# Antibody Fv design against the AclP carrier domain

The binder covers a patch of the carrier domain of nonribosomal peptide synthetase AclP, from Aspergillus oryzae, where the N-terminal and C-terminal helices meet the end of an internal helix and the loop that follows it. Leucines and a valine make up much of this surface, with serines and a few charged side chains around them. Every structure and binding effect here is a computational prediction, not a measurement.

Target sequence: TTMNPSSQLLVQQLAAVLEVDTAELDLNSGFVHNGGNSLSAVEFVSRSKSLGVSLSIASILSSTNLRALFTDLLSSE

Starting Fv: VH: QVQLQESGPGLVKPSETLSLTCTVSGFMSKYVAYHWVRQAPGKGLEWLGVIDASGDTDYNTPFTSRLTISVDTSKNQFSLKLSSVTAADTAVYYCARSLFGAFDHWGQGTLVTVSS VL: EIVLTQSPDFQSVTPKEKVTITCRASQSISIYLHWYQQKPDQSPKLLIKHASELVSGIPSRFSGSGSGTDFTLTINSLEAEDAATYYCQQYLGYPYTFGQGTKLEIK

Predicted structure:
Amino acid sequence: TTMNPSSQLLVQQLAAVLEVDTAELDLNSGFVHNGGNSLSAVEFVSRSKSLGVSLSIASILSSTNLRALFTDLLSSE
Amino acid sequence: QVQLQESGPGLVKPSETLSLTCTVSGFMSKYVAYHWVRQAPGKGLEWLGVIDASGDTDYNTPFTSRLTISVDTSKNQFSLKLSSVTAADTAVYYCARSLFGAFDHWGQGTLVTVSS
Amino acid sequence: EIVLTQSPDFQSVTPKEKVTITCRASQSISIYLHWYQQKPDQSPKLLIKHASELVSGIPSRFSGSGSGTDFTLTINSLEAEDAATYYCQQYLGYPYTFGQGTKLEIK
Repeated sequence: TTMNPSSQLLVQQLAAVLEVDTAELDLNSGFVHNGGNSLSAVEFVSRSKSLGVSLSIASILSSTNLRALFTDLLSSE
Repeated sequence: QVQLQESGPGLVKPSETLSLTCTVSGFMSKYVAYHWVRQAPGKGLEWLGVIDASGDTDYNTPFTSRLTISVDTSKNQFSLKLSSVTAADTAVYYCARSLFGAFDHWGQGTLVTVSS
Repeated sequence: EIVLTQSPDFQSVTPKEKVTITCRASQSISIYLHWYQQKPDQSPKLLIKHASELVSGIPSRFSGSGSGTDFTLTINSLEAEDAATYYCQQYLGYPYTFGQGTKLEIK
């Protein structure tokens, strides 16, 4: 079923930073398992901040389930 | 439920510093950003600036030399200092929080009057 | 700085009528726009997120549309309680900016 606009925005930013299509992301895995590293984590945090979402580099790099992370983030809405 | 409350003096003399604190009930989410927005009597909304939980700030261009926003997460508070005030700074000051730029929670607002 | 220009500045309206308020951005902002309602002596209240997403608890007579530079807030059947000032706000990036506001009054 279709994700809400806030979720879509996060997934699109993630895909852009990792240079993949959104369909290639495995959101049930972590950032590193999807090809992320410390450089791309910095970029993702920076892009998120400009759109009004605060994330730490450590929390992104240590994530093991992006769906859970984004769900936790969106519970603040 | 999250609630925000502004506090501080309602009267400030010209050339002095306007100082306000916003207290956030409950947890200061690490994912959201905290903002100050003001509204001069009878006028529209003016965004002043933002701070996140790590202390990173951005200020609206006209205020970069006079505005400081700070955060104390141990007290669930963030603050505004606006130096060298004039009558043009008379306004209702709101604190607010945002996620994806949406101001979903606002304080009730506090009127600050700049007068001799 | 991204300037948002609302139209009209003021509108006197009859209950039950359809009302449209427009917001035009000085550059494309995709769907990065929110709408707020503010009644006298109250804090603004979020109505619409991401140009078109109705916020939980807001009556379904409110809707938003648009992308790019042109956005519309619609009240399908105006009620007396909708008398207020309405603001659009962009979040493409800092500094965030608001439109100048549109005041609706009951005829």

Binder residues carry H: for the heavy chain or L: for the light chain, and target residues have no prefix. Numbering is sequential along each chain and follows no antibody scheme.

In the starting model, H:L99 and H:F100 of CDR-H3 lie against V53, L73 and their neighbours, while H:Y31 of CDR-H1 runs alongside S54 and L55. The light chain covers P5, S6 and L9 on the first helix. Salt bridges join H:D56 to the target's K49, and L:K49 to E77. Each mutant is built on and compared with the template, meaning the best design so far.

Mutant 1. H:K30->L with L:Y94->Q is predicted to make the Fv bind far less strongly than the template. In the template, H:K30 has a backbone hydrogen bond with S54, and L:Y94 only grazes K49 and G52. The mutant cannot be placed reliably on the target, so its contacts are unknown. The modest original contacts do not explain so large a drop or show which mutation causes it. Neither is kept.

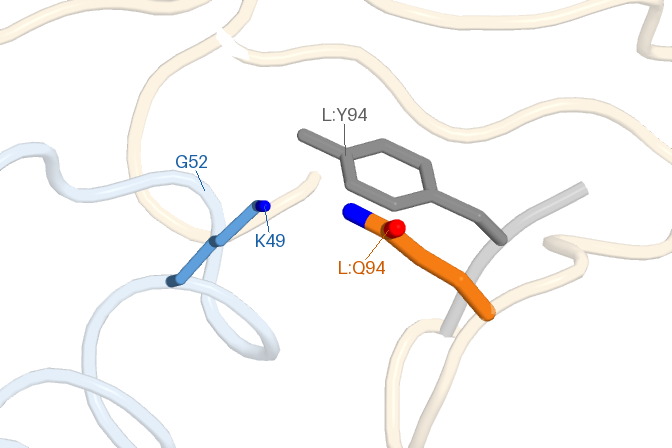
L:Y94->Q near K49 and G52, with the old side chain in gray, the new one in orange and target residues in blue. Each close-up shows one of several predicted models, with close polar atoms joined by dashes; the text counts only contacts that most of the models share.

Mutant 2. Relative to the template, L:Y32->L is predicted to make the Fv a better binder. The CDR-L1 tyrosine rests against L9 and L51, whereas the leucine meets only L9. Elsewhere, L:Y91 comes into contact with L9 and H:D52 with S54. A smaller aliphatic side chain may suit this leucine-rich surface by letting the other loops settle closer. The mutation enters the template.

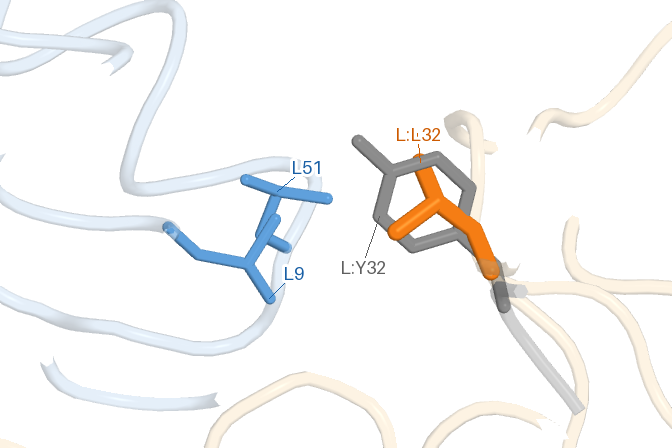
L:Y32->L with target residues L9 and L51.

Mutant 3. The mutant carrying H:A33->R and L:G93->D is assessed against the template, and its computed binding is far better. Where the alanine hardly reaches G52, the arginine lies along K49 and G52 and hydrogen-bonds to S54. Position L:93 only skims S50, as either glycine or aspartate. H:F100 trades contact with L9 for E77, and H:K30 loses its backbone bond to S54. The arginine's reach is the most visible change, but new contacts alone do not show which mutation brings the gain. Both are carried forward.

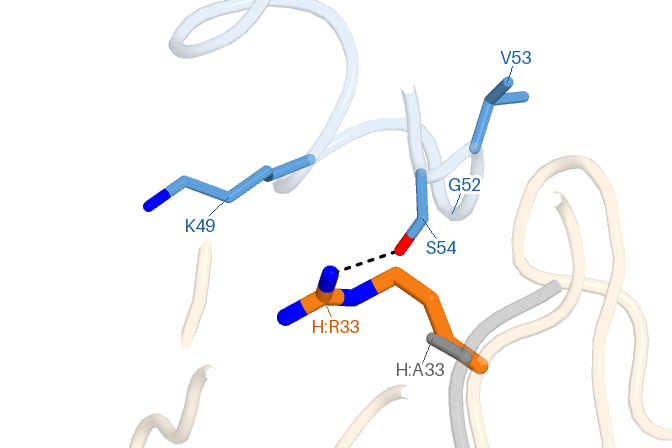
H:A33->R with target residues K49, G52, V53 and S54.

Mutant 4. On this prediction, H:F100->E would make binding far weaker. The template's phenylalanine sits among S6, L10, V53, L73, L74 and E77, and its backbone hydrogen-bonds to those of L51 and G52. With glutamate, no dependable binding arrangement emerges. The likely reason is that a largely hydrophobic pocket loses its aromatic ring and is offered a charge that is costly to bury. The template keeps H:F100.

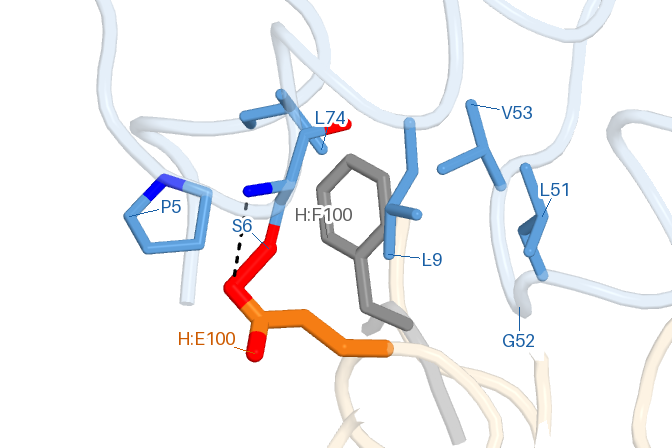
H:F100->E with target residues P5, S6, L9, L51, G52, V53 and L74.

Mutant 5. The mutant with H:S29->D and H:G101->M is predicted to bind more strongly than the template. The aspartate preserves the serine's hydrogen bond to S76. In CDR-H3, the glycine's backbone bond to L51 gives way to methionine packing against G52. Contacts also shift around the target's K49, which gains a salt bridge from H:D58 while losing its packing with H:D56 and L:Y94 and its backbone hydrogen bond to L:Y94. The new packing or the new salt bridge could account for the gain, and the two mutations cannot be separated. Both join the template.

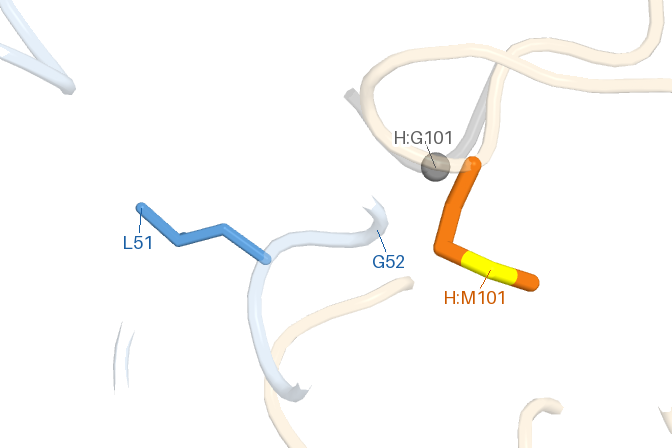
H:G101->M with target residues L51 and G52.

Mutant 6. H:L99->D with L:Y96->W is expected to leave the Fv a far weaker binder than the template. H:L99 normally nestles against V53, L73, S76 and E77, and L:Y96 hydrogen-bonds to the backbone of S50. The modelled complex is too uncertain to show new contacts. Aspartate would put a negative charge beside hydrophobic residues and E77, while tryptophan is bulkier than tyrosine and lacks its hydroxyl. Either could be responsible, and both are dropped.

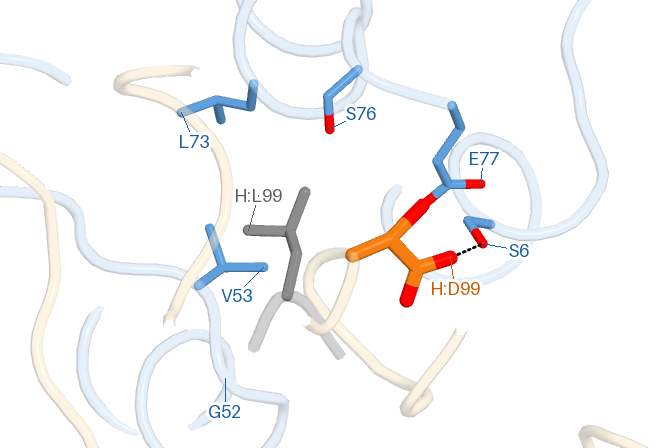
H:L99->D with target residues S6, G52, V53, L73, S76 and E77.

Mutant 7. Relative to the template, H:K30->R is expected to give a roughly equivalent binder. The lysine by now only brushes S54 and D72, whereas the arginine forms a salt bridge with D72. The added pairing brings no clear predicted benefit, perhaps because water competes well for charges at the edge of an interface. The template retains lysine.

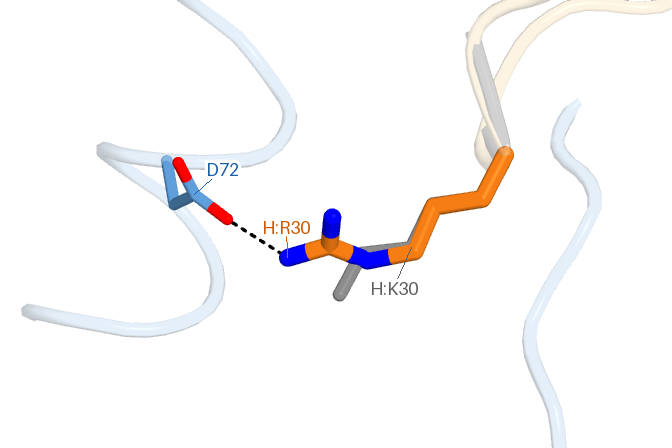
H:K30->R with target residue D72.

Mutant 8. The L:K49->G mutant is compared with the template, and its predicted binding is worse. This framework lysine forms a salt bridge with E77, and glycine makes no lasting contact in its place. L:E53 picks up packing against P5, apparently too little to compensate. The result suggests that the charge pair is useful, although glycine may also loosen the local backbone. L:K49 stays.

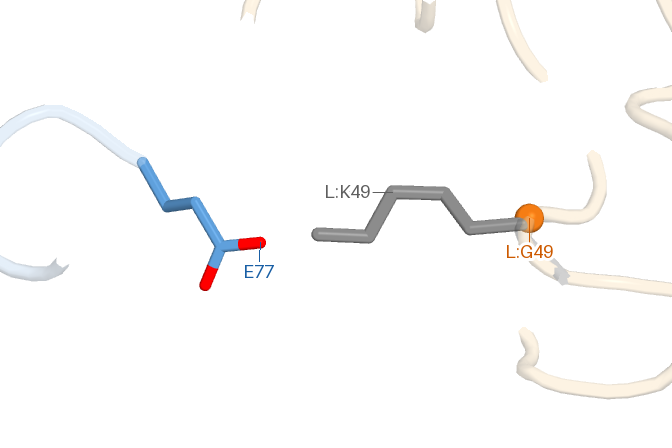
L:K49->G with target residue E77.

Mutant 9. On this prediction, L:I31->V would make little difference to binding. The CDR-L1 isoleucine has only a glancing contact with P5, and the shorter valine has no consistent contact with the target. L:Y91 also loses its packing against L51. Both contacts seem dispensable in this setting, and the template is unchanged.

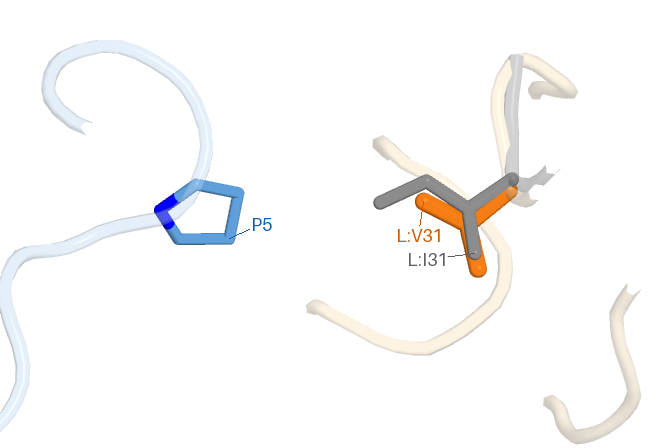
L:I31->V with target residue P5.

Mutant 10. The mutant with H:Y31->R and L:H50->Q is expected to bind far more weakly than the template. H:Y31 pairs backbone to backbone with S54, lies against L55, D72 and L73, and hydrogen-bonds to D72. L:H50 rests on P5 and hydrogen-bonds to S6. The mutant has no trustworthy position on the target. Each original ring combines flat packing with a polar bond, which a flexible side chain may struggle to reproduce, but their shares of the loss are unknown. Neither mutation is adopted.

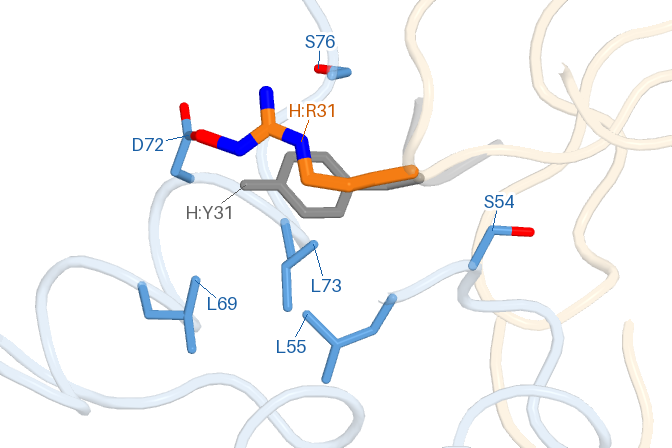
H:Y31->R with target residues S54, L55, L69, D72, L73 and S76.

Mutant 11. H:D52->N with L:H50->Q is predicted to render the Fv far less able to bind than the template. H:D52 in CDR-H2 touches S54 and hydrogen-bonds to it, while L:H50 engages P5 and S6. What replaces these contacts cannot be modelled with confidence. Asparagine keeps the aspartate's shape but removes its charge and alters its hydrogen bonding. L:H50->Q is shared with mutant 10, which makes it a suspect without isolating it. The template stands.

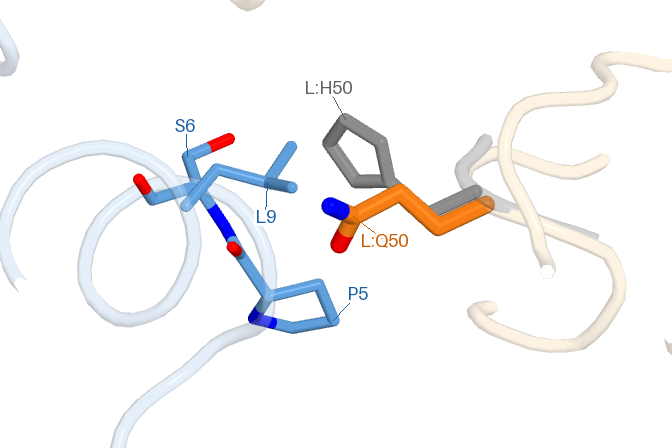
L:H50->Q, laid onto the template's pose, with target residues P5, S6 and L9.

Mutant 12. Relative to the template, H:D29->M with L:Y94->H is predicted to give a poorer binder. Methionine still touches S76 but lacks the aspartate's hydrogen bond. L:Y94 has a marginal contact with the target's K49, and histidine makes no stable contact at all. The salt bridge from H:D58 to K49 disappears too. Losing these polar interactions plausibly explains the decline, though neither mutation can be singled out. Both are discarded.

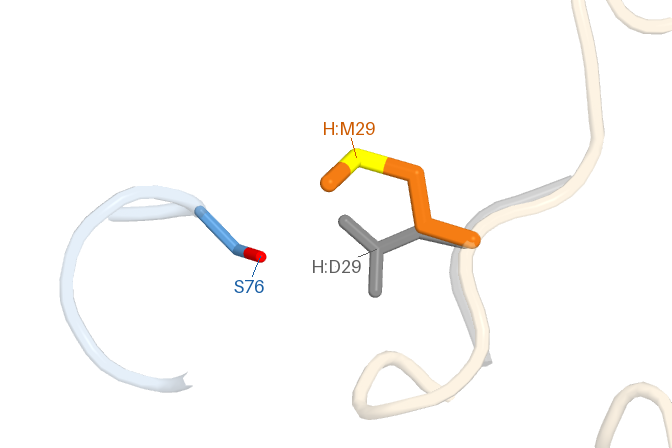
H:D29->M with target residue S76.

Mutant 13. The H:F100->K mutant is weighed against the template, and its modelled binding is far worse. In this template the ring is surrounded by S6, L9, L10, V53, L73 and L74, and the residue's backbone bonds to that of G52. Lysine yields no convincing complex. Since glutamate fares similarly, the problem is probably the exchange of a hydrophobic ring for a charge of either sign. H:F100 remains.

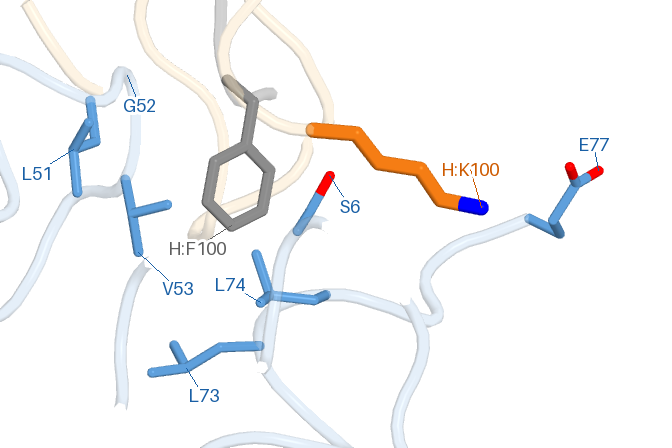
H:F100->K with target residues S6, L51, G52, V53, L73, L74 and E77.

Mutant 14. On this prediction, H:D52->R with L:E53->Q would weaken binding greatly. The template's H:D52 packs and hydrogen-bonds with S54, whereas L:E53 scarcely meets P5. The mutant's placement is too doubtful to interpret. A long, positive arginine could crowd S54 and repel the target's K49, which makes it the likelier cause, but a contribution from the light-chain mutation cannot be excluded. Neither is kept.

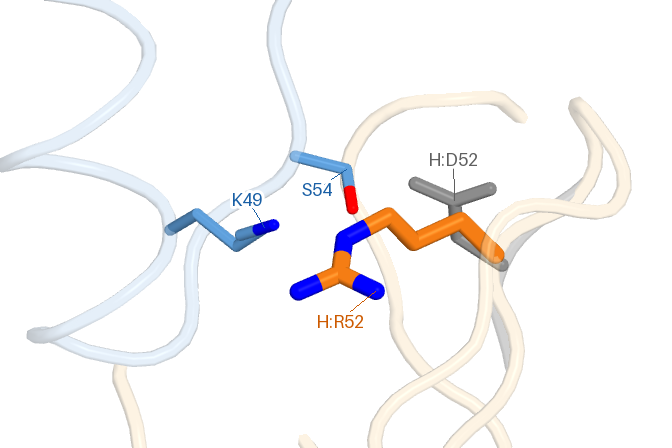
H:D52->R, laid onto the template's pose, with target residues K49 and S54.

Mutant 15. The H:R33->G mutant is expected to bind about as well as the template. The arginine's packing against K49 and G52 and its hydrogen bond to S54 all vanish, and glycine supplies no persistent replacement. The contacts do not explain this tolerance. The arginine appears unnecessary in the current template, which cautions against crediting it with the gain in mutant 3. With no improvement from glycine, H:R33 stays.

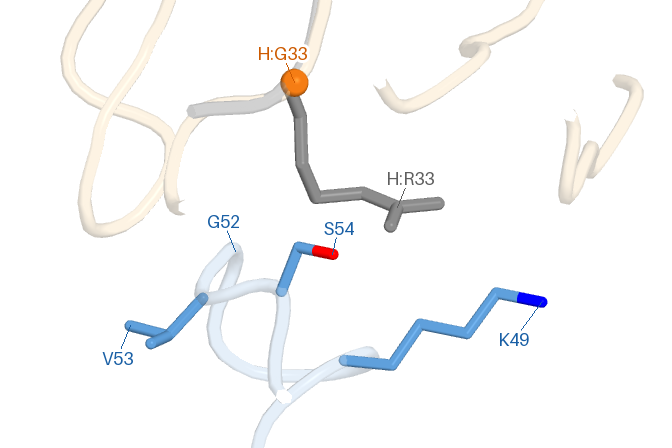
H:R33->G with target residues K49, G52, V53 and S54.

Mutant 16. H:L99->E with L:Y91->F makes the computed binding far weaker than the template's. Beforehand, H:L99 lies against V53, L73, S76 and E77, and L:Y91 against L51. Afterwards, the Fv has no well-defined binding mode. The light-chain mutation removes only a hydroxyl, while the heavy-chain mutation again puts an acid on a partly hydrophobic patch beside E77. Together with mutant 6, this points to charge at H:99, although neither mutant tests it alone. The template is retained.

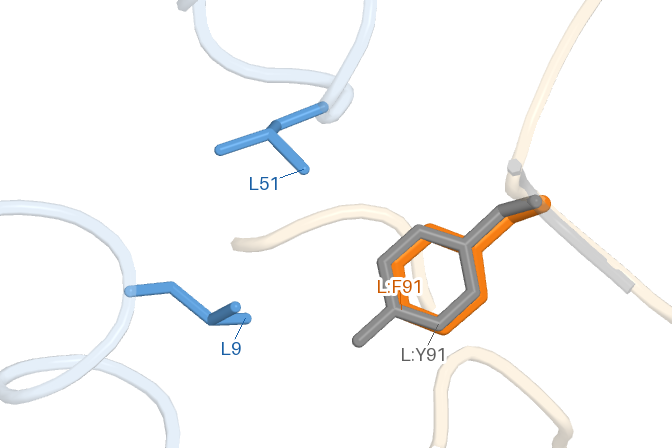
L:Y91->F, laid onto the template's pose, with target residues L9 and L51.

Mutant 17. Relative to the template, H:D58->Q with H:F100->P is expected to produce a far poorer binder. H:D58 provides a salt bridge to the target's K49, and H:F100 fills the hydrophobic pocket while bonding to the backbone of G52. No reliable complex is found for the mutant. Glutamine cannot form the salt bridge, and proline removes the aromatic ring and the backbone NH while constraining the loop. The other H:F100 mutants suggest that proline could suffice for the loss, but both mutations may contribute. Neither is carried forward.

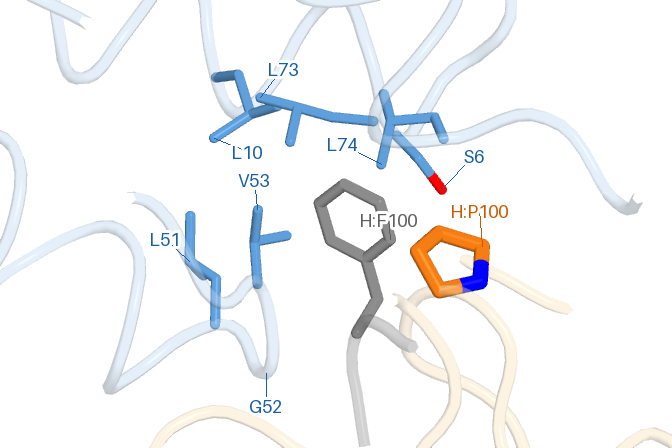
H:F100->P with target residues S6, L10, L51, G52, V53, L73 and L74.

The best design overall is mutant 5, which carries H:S29->D, H:A33->R, H:G101->M, L:Y32->L and L:G93->D. Its interface is modelled with confidence, and it is predicted to bind far better than the starting Fv.

Final Fv: VH: QVQLQESGPGLVKPSETLSLTCTVSGFMDKYVRYHWVRQAPGKGLEWLGVIDASGDTDYNTPFTSRLTISVDTSKNQFSLKLSSVTAADTAVYYCARSLFMAFDHWGQGTLVTVSS VL: EIVLTQSPDFQSVTPKEKVTITCRASQSISILLHWYQQKPDQSPKLLIKHASELVSGIPSRFSGSGSGTDFTLTINSLEAEDAATYYCQQYLDYPYTFGQGTKLEIK

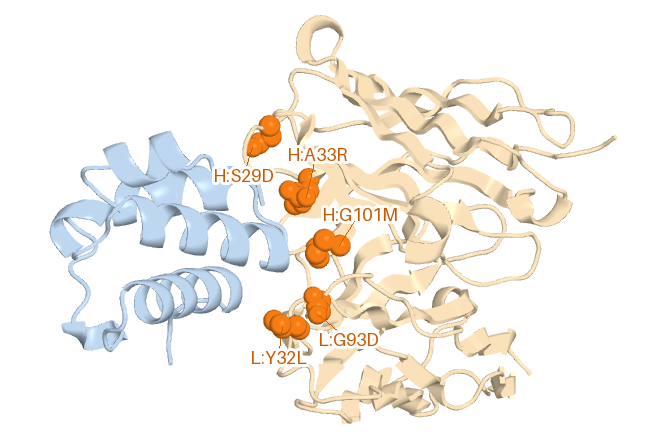
The whole final complex, with the target in pale blue, the binder in pale orange and the side chains that differ from the start as orange spheres.

For this target, the predictions favor a hydrophobic CDR-H3 at the centre of the interface. The clearest case is phenylalanine at H:100, set among L9, L10, V53, L73 and L74. Leucine at H:99 also appears important, as do tyrosine at H:31 against L55 and D72, aspartate at H:52 beside S54, and histidine at L:50 over P5 and S6, though that evidence comes from paired mutations. At L:32, facing L9, leucine is preferred to tyrosine.

Around this centre, the predictions favor polar and complementary charged partners: lysine at L:49 for E77 and, less certainly, acids at H:56 and H:58 for the target's K49 and a hydrogen-bonding residue at H:29 for S76. Methionine at H:101 and aspartate at L:93 accompany predicted gains but are never tested alone. H:30, H:33 and L:31 tolerate the single mutations tried, so a contact gained or lost there need not change predicted binding. The main things to avoid are a charge of either sign at H:100, loss of the lysine facing E77, and probably proline at H:100 or an acid at H:99.